Student: The target is SpoIIAA, an anti-anti-sigma regulatory factor from Brachyspira.

Target sequence: MVRTIIEDKTAIINIEKNIISENVDILEEKLNYVKNAGVLNLIFDFHNIEYMCSSALGLIASALRLSGENGGVVYFCSLSKQLKSLFEATKFLTIVNTADNIDEALKNIK

Starting nanobody, numbered sequentially: QVQLQESGGGLVQPGGSLRLSCAASGFTFSDVPMYWVRQAPEKGLEWVSTIRARSGTAYYKDSVKGRFTVSRDNAKNTLYLQMNSLKPEDAAQYYCATVLEVGGLPGVYRGQGTQVTVSS

Here is the predicted structure of the unmutated complex.
């Protein structure tokens, strides 16, 4: 399940299970909702997940490009060892910030 | 293939200036936002600046705002970072980066970086 909360100019996207080809459309739907809301900053919370399919990485990459166009900040929170390795290998952490949890990310955004 | 090559780093005194360049090839440079990030020894990567696709509208980390200017020359596929009033805390390896999907693999692409050293 993917849940979204929009607070001020920040969207918090909670991803609660691994994203595979069978459920990636749920992530796409929620990211389109966030895009249409016109937020500036993104916080991805990867609580309890260890895997994402390549289509999900593509959706995150598209969100990063949009955030760059708007001058926003992106955080990845609650990264498992497996996901951190994935994001390091694809070099997403070059431009994305990390935090232990959502509260830490929110403090750092402002 | 995608290539990003940073250059222009060097040793400078506090208060001095440097201009970094990033030569890009293997993708449509004008279509994507570009980033400058830096990494000091024993530190994580730190965002410095972003410049929008095409238009050149730019965003800066607060600590460099007013001192650093990012620009792009889309005809030459080159990104620049003009760094003025350099401080010891600006010393780092500087990387240019962008987000691409190459051969169905999304990711961030960056060069090998260029070293900026600030010492009295």
């Amino acid at each position: 399940m993917v849940r979204t909360i929009i607070e001020d100019k920040t969207a918090i996207i909670n991803i609660e299970k691994n994203i595979i080809s069978e459920n990636v459309d749920i992530l796409e739907e929620k990211l389109n909702y966030v895009k249409n809301a016109g937020v500036l900053n993104l916080i991805f919370d990867f609580h309890n997940i260890e895997y994402m399919c390549s289509s999900a990485l593509g959706l995150i990459a598209s969100a990063l490009r949009l955030s760059g166009e708007n001058g926003g900040v992106v955080y990845f929170c609650s990264l498992s060892k497996q996901l951190k390795s994935l994001f390091e290998a694809t070099k997403f952490l070059t431009i994305v910030n990390t935090a232990d949890n959502i509260d830490e990310a929110l403090k750092n955004i402002k | 293939q995608v290539q990003l090559q940073e250059s222009g780093g060097g040793l400078v005194q506090p208060g001095g200036s440097l201009r970094l360049s990033c030569a890009a090839s293997g993708f449509t440079f004008s279509d994507v936002p570009m980033y400058w990030v830096r990494q000091a020894p024993e530190k994580g990567l730190e965002w410095v600046s972003t410049i929008r696709a095409r238009s050149g509208t730019a965003y800066y980390k607060d600590s460099v705002k007013g001192r650093f200017t990012v620009s792009r020359d889309n005809a030459k596929n080159t990104l620049y970072l003009q760094m003025n009033s350099l401080k010891p805390e600006d010393a780092a390896q500087y990387y240019c980066a962008t987000v691409l999907e190459v051969g169905g693999l999304p990711g961030v692409y960056r060069g090998q970086g260029t070293q900026v050293t600030v010492s009295s």

Tutor: All structures and binding outcomes here are computed predictions, not measurements.

Student: The first substitution is P33L, in the binder's CDR1, where proline grazes target R65 and E69. Does this mutant hold on more tightly?

Tutor: The prediction is yes, so it becomes the parent sequence. L33 rests against target G68 and E69, and binder Y59 also gains packing against E69. Leucine's longer reach probably outweighs the loss of hydrogen bonds from binder Y35 and A53 to target L64 and E69.

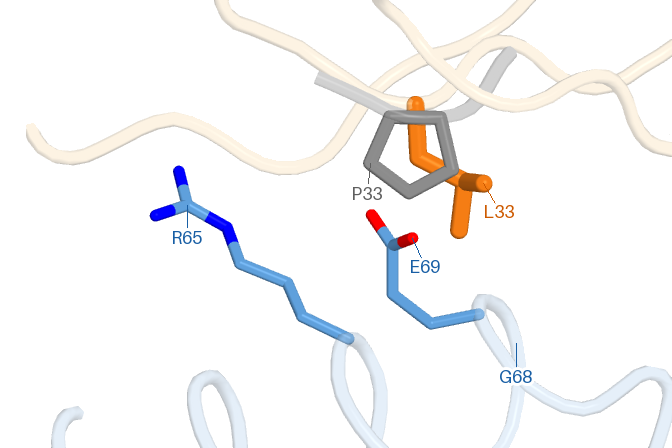
P33L beside target R65, G68 and E69, with the old side chain gray, the new one orange and target residues blue. Dashes in these pictures mark polar contacts in a single prediction; some don't hold up in repeat predictions, and the text doesn't count them.

Student: Binder Y35 in CDR1 touches target I95, while R52 in CDR2 forms a salt bridge with target E69 and hydrogen-bonds to its backbone. What does Y35K/R52H do to binding?

Tutor: It greatly weakens predicted binding. No reliable bound structure emerges, and this pair alone cannot show which substitution is responsible.

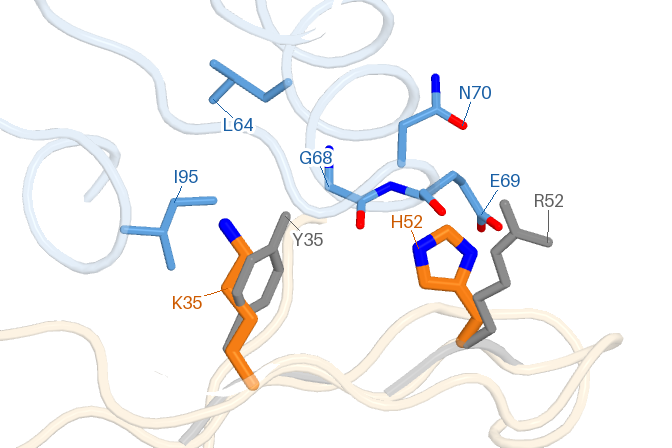
Y35K/R52H overlaid on the parent's pose, near target L64, E69 and I95.

Student: Binder E101 in CDR3 has no stable target contact. Is binding preserved with E101R?

Tutor: No, predicted binding drops sharply, with no dependable pose. The contacts don't explain this, though reversing the charge might disturb the loop.

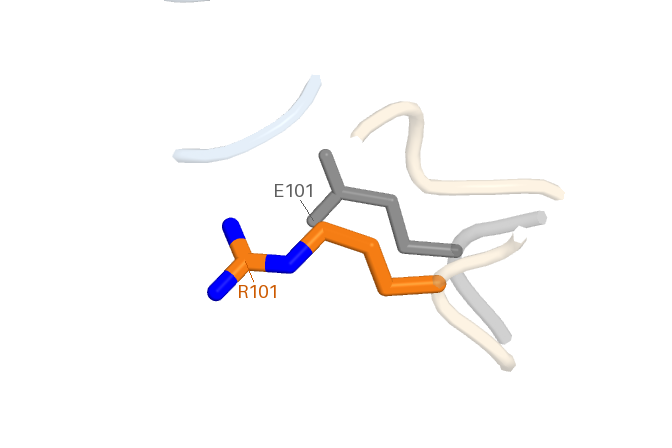
E101R overlaid on the parent's pose, with no target residue close enough to draw.

Student: Binder G107 in CDR3 brushes target T90 and F92. Would dropping G107M from the panel mean missing a better binder?

Tutor: No, modelled binding declines. M107 meets target T90 and binder P106 gains contacts, but binder V99 loses target A61, and binder R110 loses its hydrogen bond to target T94. Replacing flexible glycine may shift the loop.

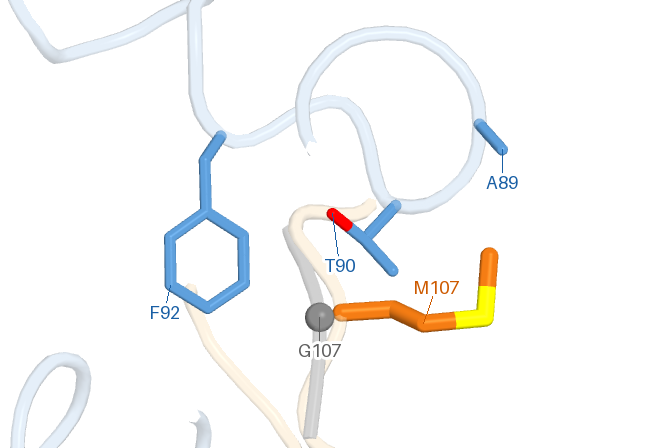
G107M with target A89, T90 and F92.

Student: Binder V99 in CDR3 lies against A61 and R65 on a target helix. Does V99W grip more tightly?

Tutor: Seemingly not; its predicted grip is far looser. The binder cannot be placed reliably, perhaps because tryptophan is too bulky here.

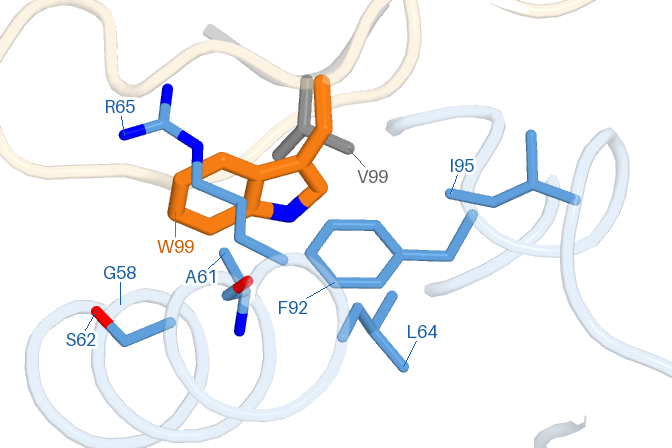
V99W overlaid on the parent's pose, near target A61, L64 and R65.

Student: What does R52H do alone, replacing the arginine paired with target E69?

Tutor: It severely weakens computed binding, leaving the pose uncertain even with binder Y35 intact. Histidine is shorter and mostly neutral, so it probably cannot reproduce arginine's interactions.

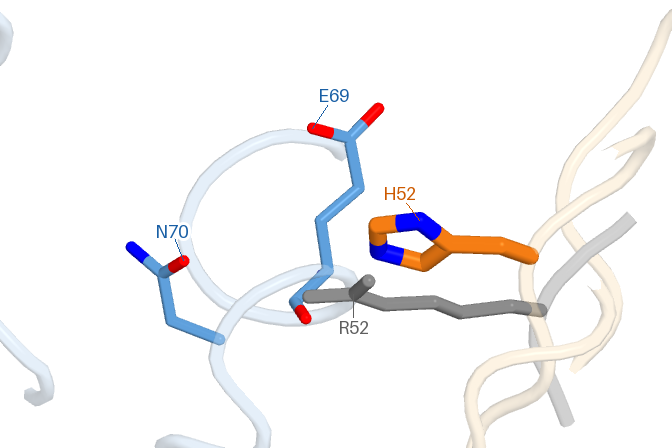
R52H with target E69 and N70.

Student: Is binding preserved when R52F replaces that same partner of target E69?

Tutor: No, it's predicted to fall steeply, again without a trustworthy pose. Both rings fare badly, suggesting that the site needs arginine's reach and hydrogen-bond donors.

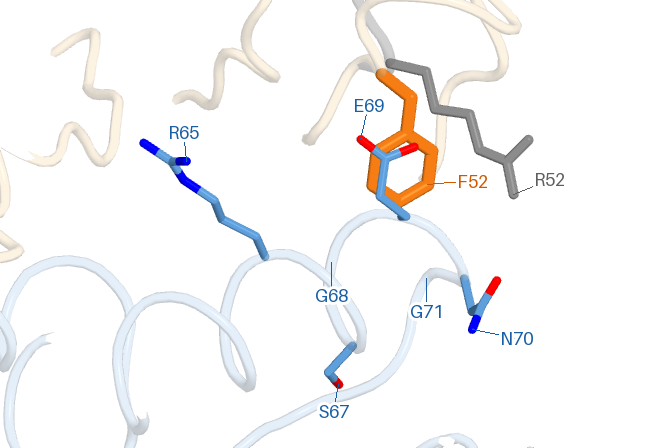
R52F overlaid on the parent's pose, near target G68, E69 and N70.

Student: Y35I replaces the tyrosine touching target I95. Would I miss a better binder by skipping it?

Tutor: No, expected binding is much weaker, and the complex is poorly defined. Hydrophobicity alone apparently cannot replace the long aromatic side chain.

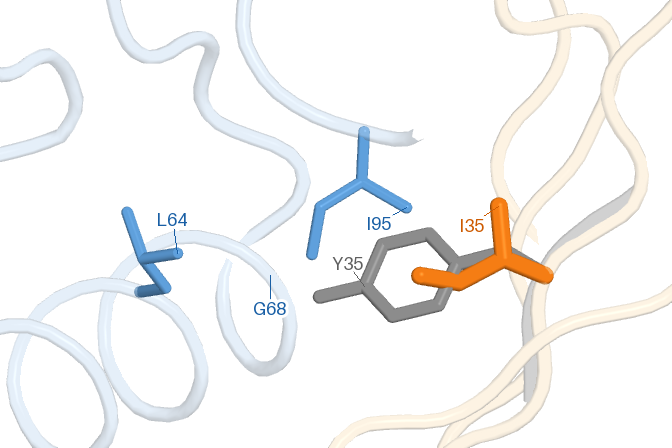
Y35I overlaid on the parent's pose, near target L64, G68 and I95.

Student: Does Y35T, at that same contact with target I95, hold on more tightly?

Tutor: Seemingly not; its modelled grip loosens greatly, with no clear docking position. Threonine keeps a hydroxyl but is probably too short to stand in for tyrosine.

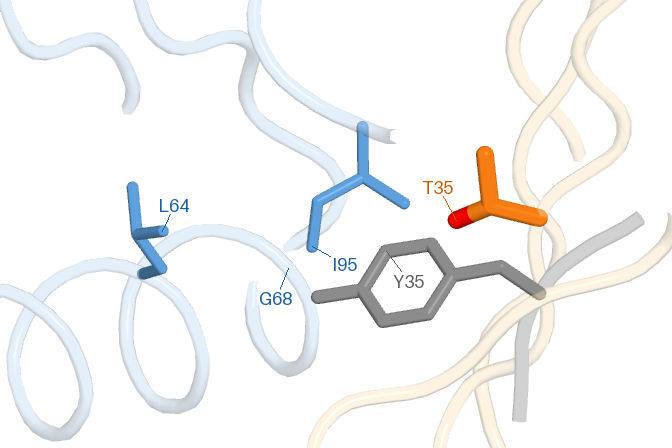
Y35T with target L64, G68 and I95.

Student: Binder Y59 in CDR2 hydrogen-bonds to target E69's backbone and touches E69, N70 and G71. Binder V99 meets target A61 and R65. What does Y59H/V99I do?

Tutor: It strengthens predicted binding, and both substitutions join P33L in the parent sequence. H59 keeps the backbone bond, while I99 contacts target L64, R65 and I95 and hydrogen-bonds to R65 through its own backbone. Binder L33 reaches target R65, and binder T50 bonds to target G68's backbone, although binder R52's salt bridge and R110's hydrogen bond disappear. Isoleucine may fill the hydrophobic patch better, but neither substitution can be credited alone.

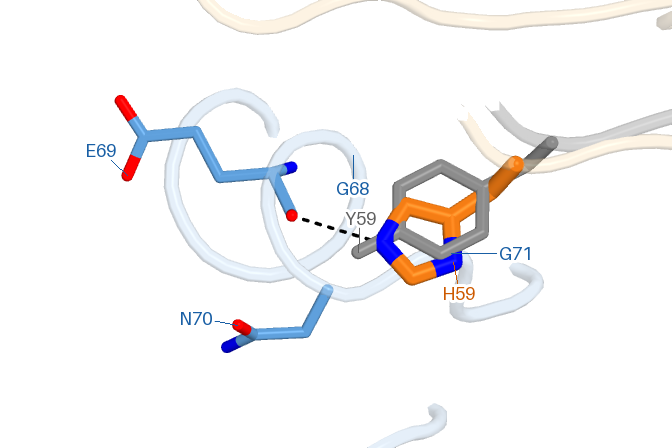
Y59H with target G68, E69, N70 and G71.

Student: Binder H59 now bonds to target E69 and touches N70 and G71. Is binding preserved with H59V?

Tutor: No, computed binding is greatly reduced. V59 touches only target G71, and binder T50 loses its bond to target G68. Unlike histidine or tyrosine, valine's side chain cannot hydrogen-bond, which likely matters here.

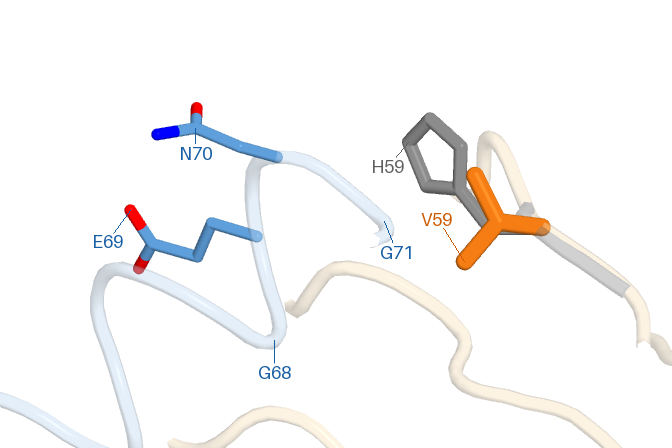
H59V with target G68, E69, N70 and G71.

Student: L33P/H59Y replaces the leucine against target R65, G68 and E69, and the histidine bonded to E69. Would leaving it out cost me a better binder?

Tutor: No, predicted binding declines sharply. P33 has no lasting contact, and Y59 touches target E69 without the bond. Binder Y35 and R52 lose interactions while framework L45 and W47 gain some, suggesting a shifted pose. V99I, the only substitution left, appears insufficient by itself.

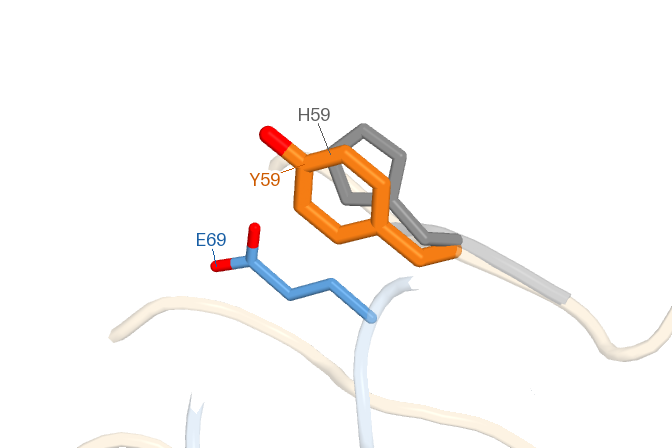
H59Y beside target E69, with the parent overlaid on the mutant's pose.

Student: Binder V108 in CDR3 shares a backbone hydrogen bond with target T90 and nestles among K91, F92, T94 and I95. Does V108I hold on more tightly?

Tutor: Seemingly not; its predicted grip is much looser. I108 loses both the T90 bond and the T94 contact. One extra carbon may push the backbone out of a snug fit.

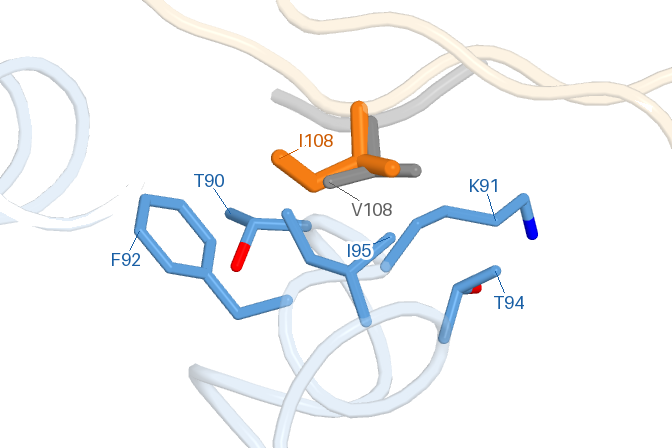
V108I with target T90, K91, F92, T94 and I95.

Student: Binder P106 in CDR3 sits against target L57 and G58. What does P106A do to binding?

Tutor: It strengthens modelled binding and enters the parent sequence. A106 only skims target L57, G58, A61, T90 and F92, so the contacts don't explain the gain. Removing proline's constraint might let the loop settle more comfortably.

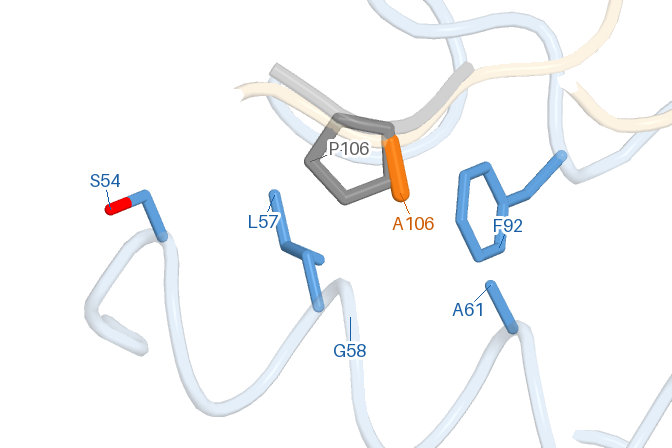
P106A with target S54, L57, G58, A61 and F92.

Student: In CDR3, L100 grazes target R65, while V108 bonds to target T90 and meets the patch around F92. Does L100H/V108Y preserve binding?

Tutor: No, expected binding falls heavily, with no reliable pose. Tyrosine may overcrowd position 108, consistent with V108I, but L100H could also contribute.

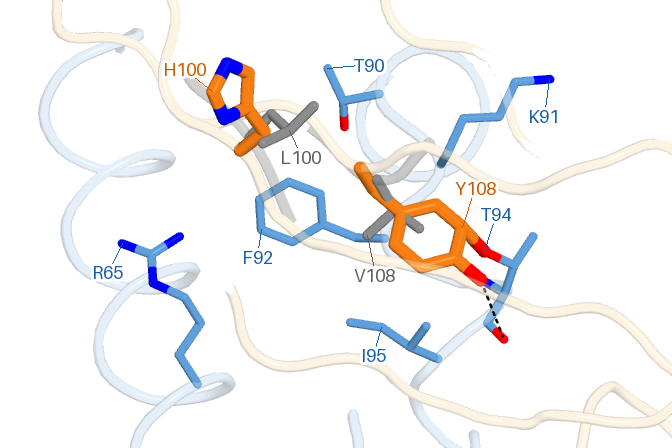
L100H/V108Y with target R65, T90, F92 and I95.

Student: In the current parent sequence, Y35 touches target I95 and again hydrogen-bonds to L64's backbone. I'm tempted to drop Y35M. Would I miss a better binder?

Tutor: No, computed binding is far weaker. M35 still touches I95 but lacks the hydroxyl for that bond. Binder W47, T50 and V108 also lose interactions, so tyrosine may help position the wider interface.

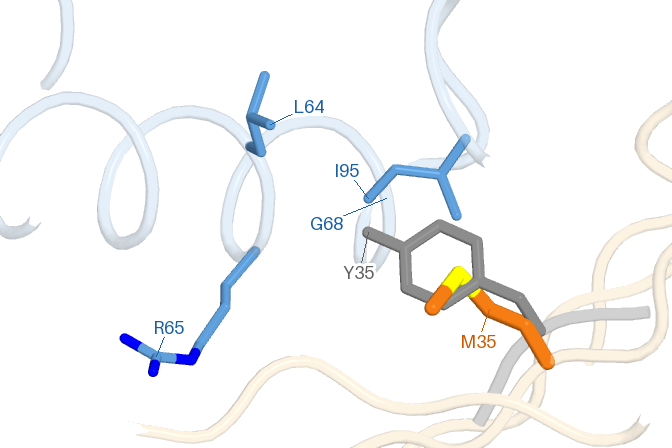
Y35M with target L64, R65, G68 and I95.

Student: Binder L33 rests against target R65, G68 and E69. Does L33H grip more tightly?

Tutor: Seemingly not; its predicted grip loosens drastically, and its placement is uncertain. A rigid, polar ring may fit this helix surface less well than leucine.

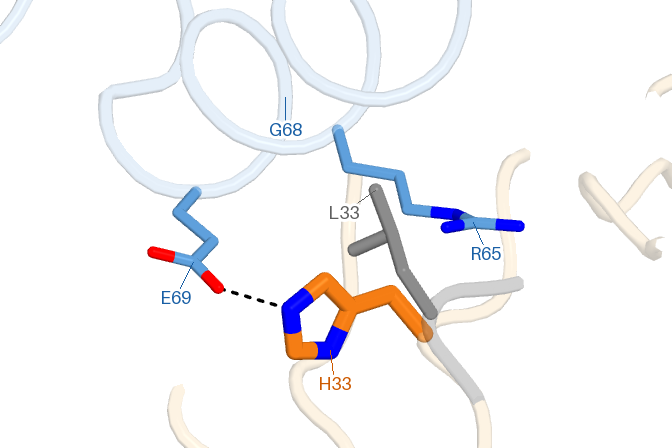
L33H with target R65, G68 and E69.

Student: Which design comes out best overall?

Tutor: P33L/Y59H/V99I/P106A, which has a confidently modelled interface and is predicted to bind far better than the starting nanobody.

Final sequence: QVQLQESGGGLVQPGGSLRLSCAASGFTFSDVLMYWVRQAPEKGLEWVSTIRARSGTAHYKDSVKGRFTVSRDNAKNTLYLQMNSLKPEDAAQYYCATILEVGGLAGVYRGQGTQVTVSS

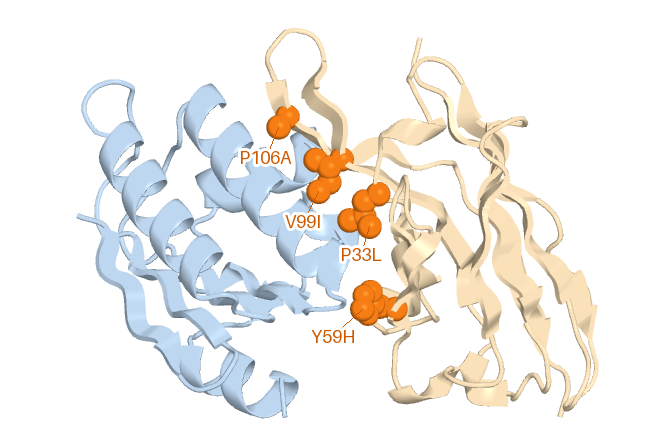
The final complex, with the target pale blue, the binder pale orange and the substituted side chains as orange spheres.

Student: What does this target want from a binder?

Tutor: The predictions favor closely fitted hydrophobic side chains combined with hydrogen bonds to the target's backbone. For packing, they favor binder L33 against target R65, G68 and E69, binder I99 against target A61, L64, R65 and I95, and binder V108 beside target F92, T94 and I95, with its backbone bonded to T90.

For hydrogen bonding, they favor tyrosine at binder position 35, reaching target L64, and arginine at 52 with a polar ring such as histidine at 59, both reaching target E69. Binder T50 adds a bond to target G68, though no substitution tests it. In CDR3, they prefer small residues at 106 and 107, alanine and glycine respectively.

They argue against replacing binder Y35 or R52, enlarging V108, or introducing histidine at 33, valine at 59, tryptophan at 99 or arginine at 101.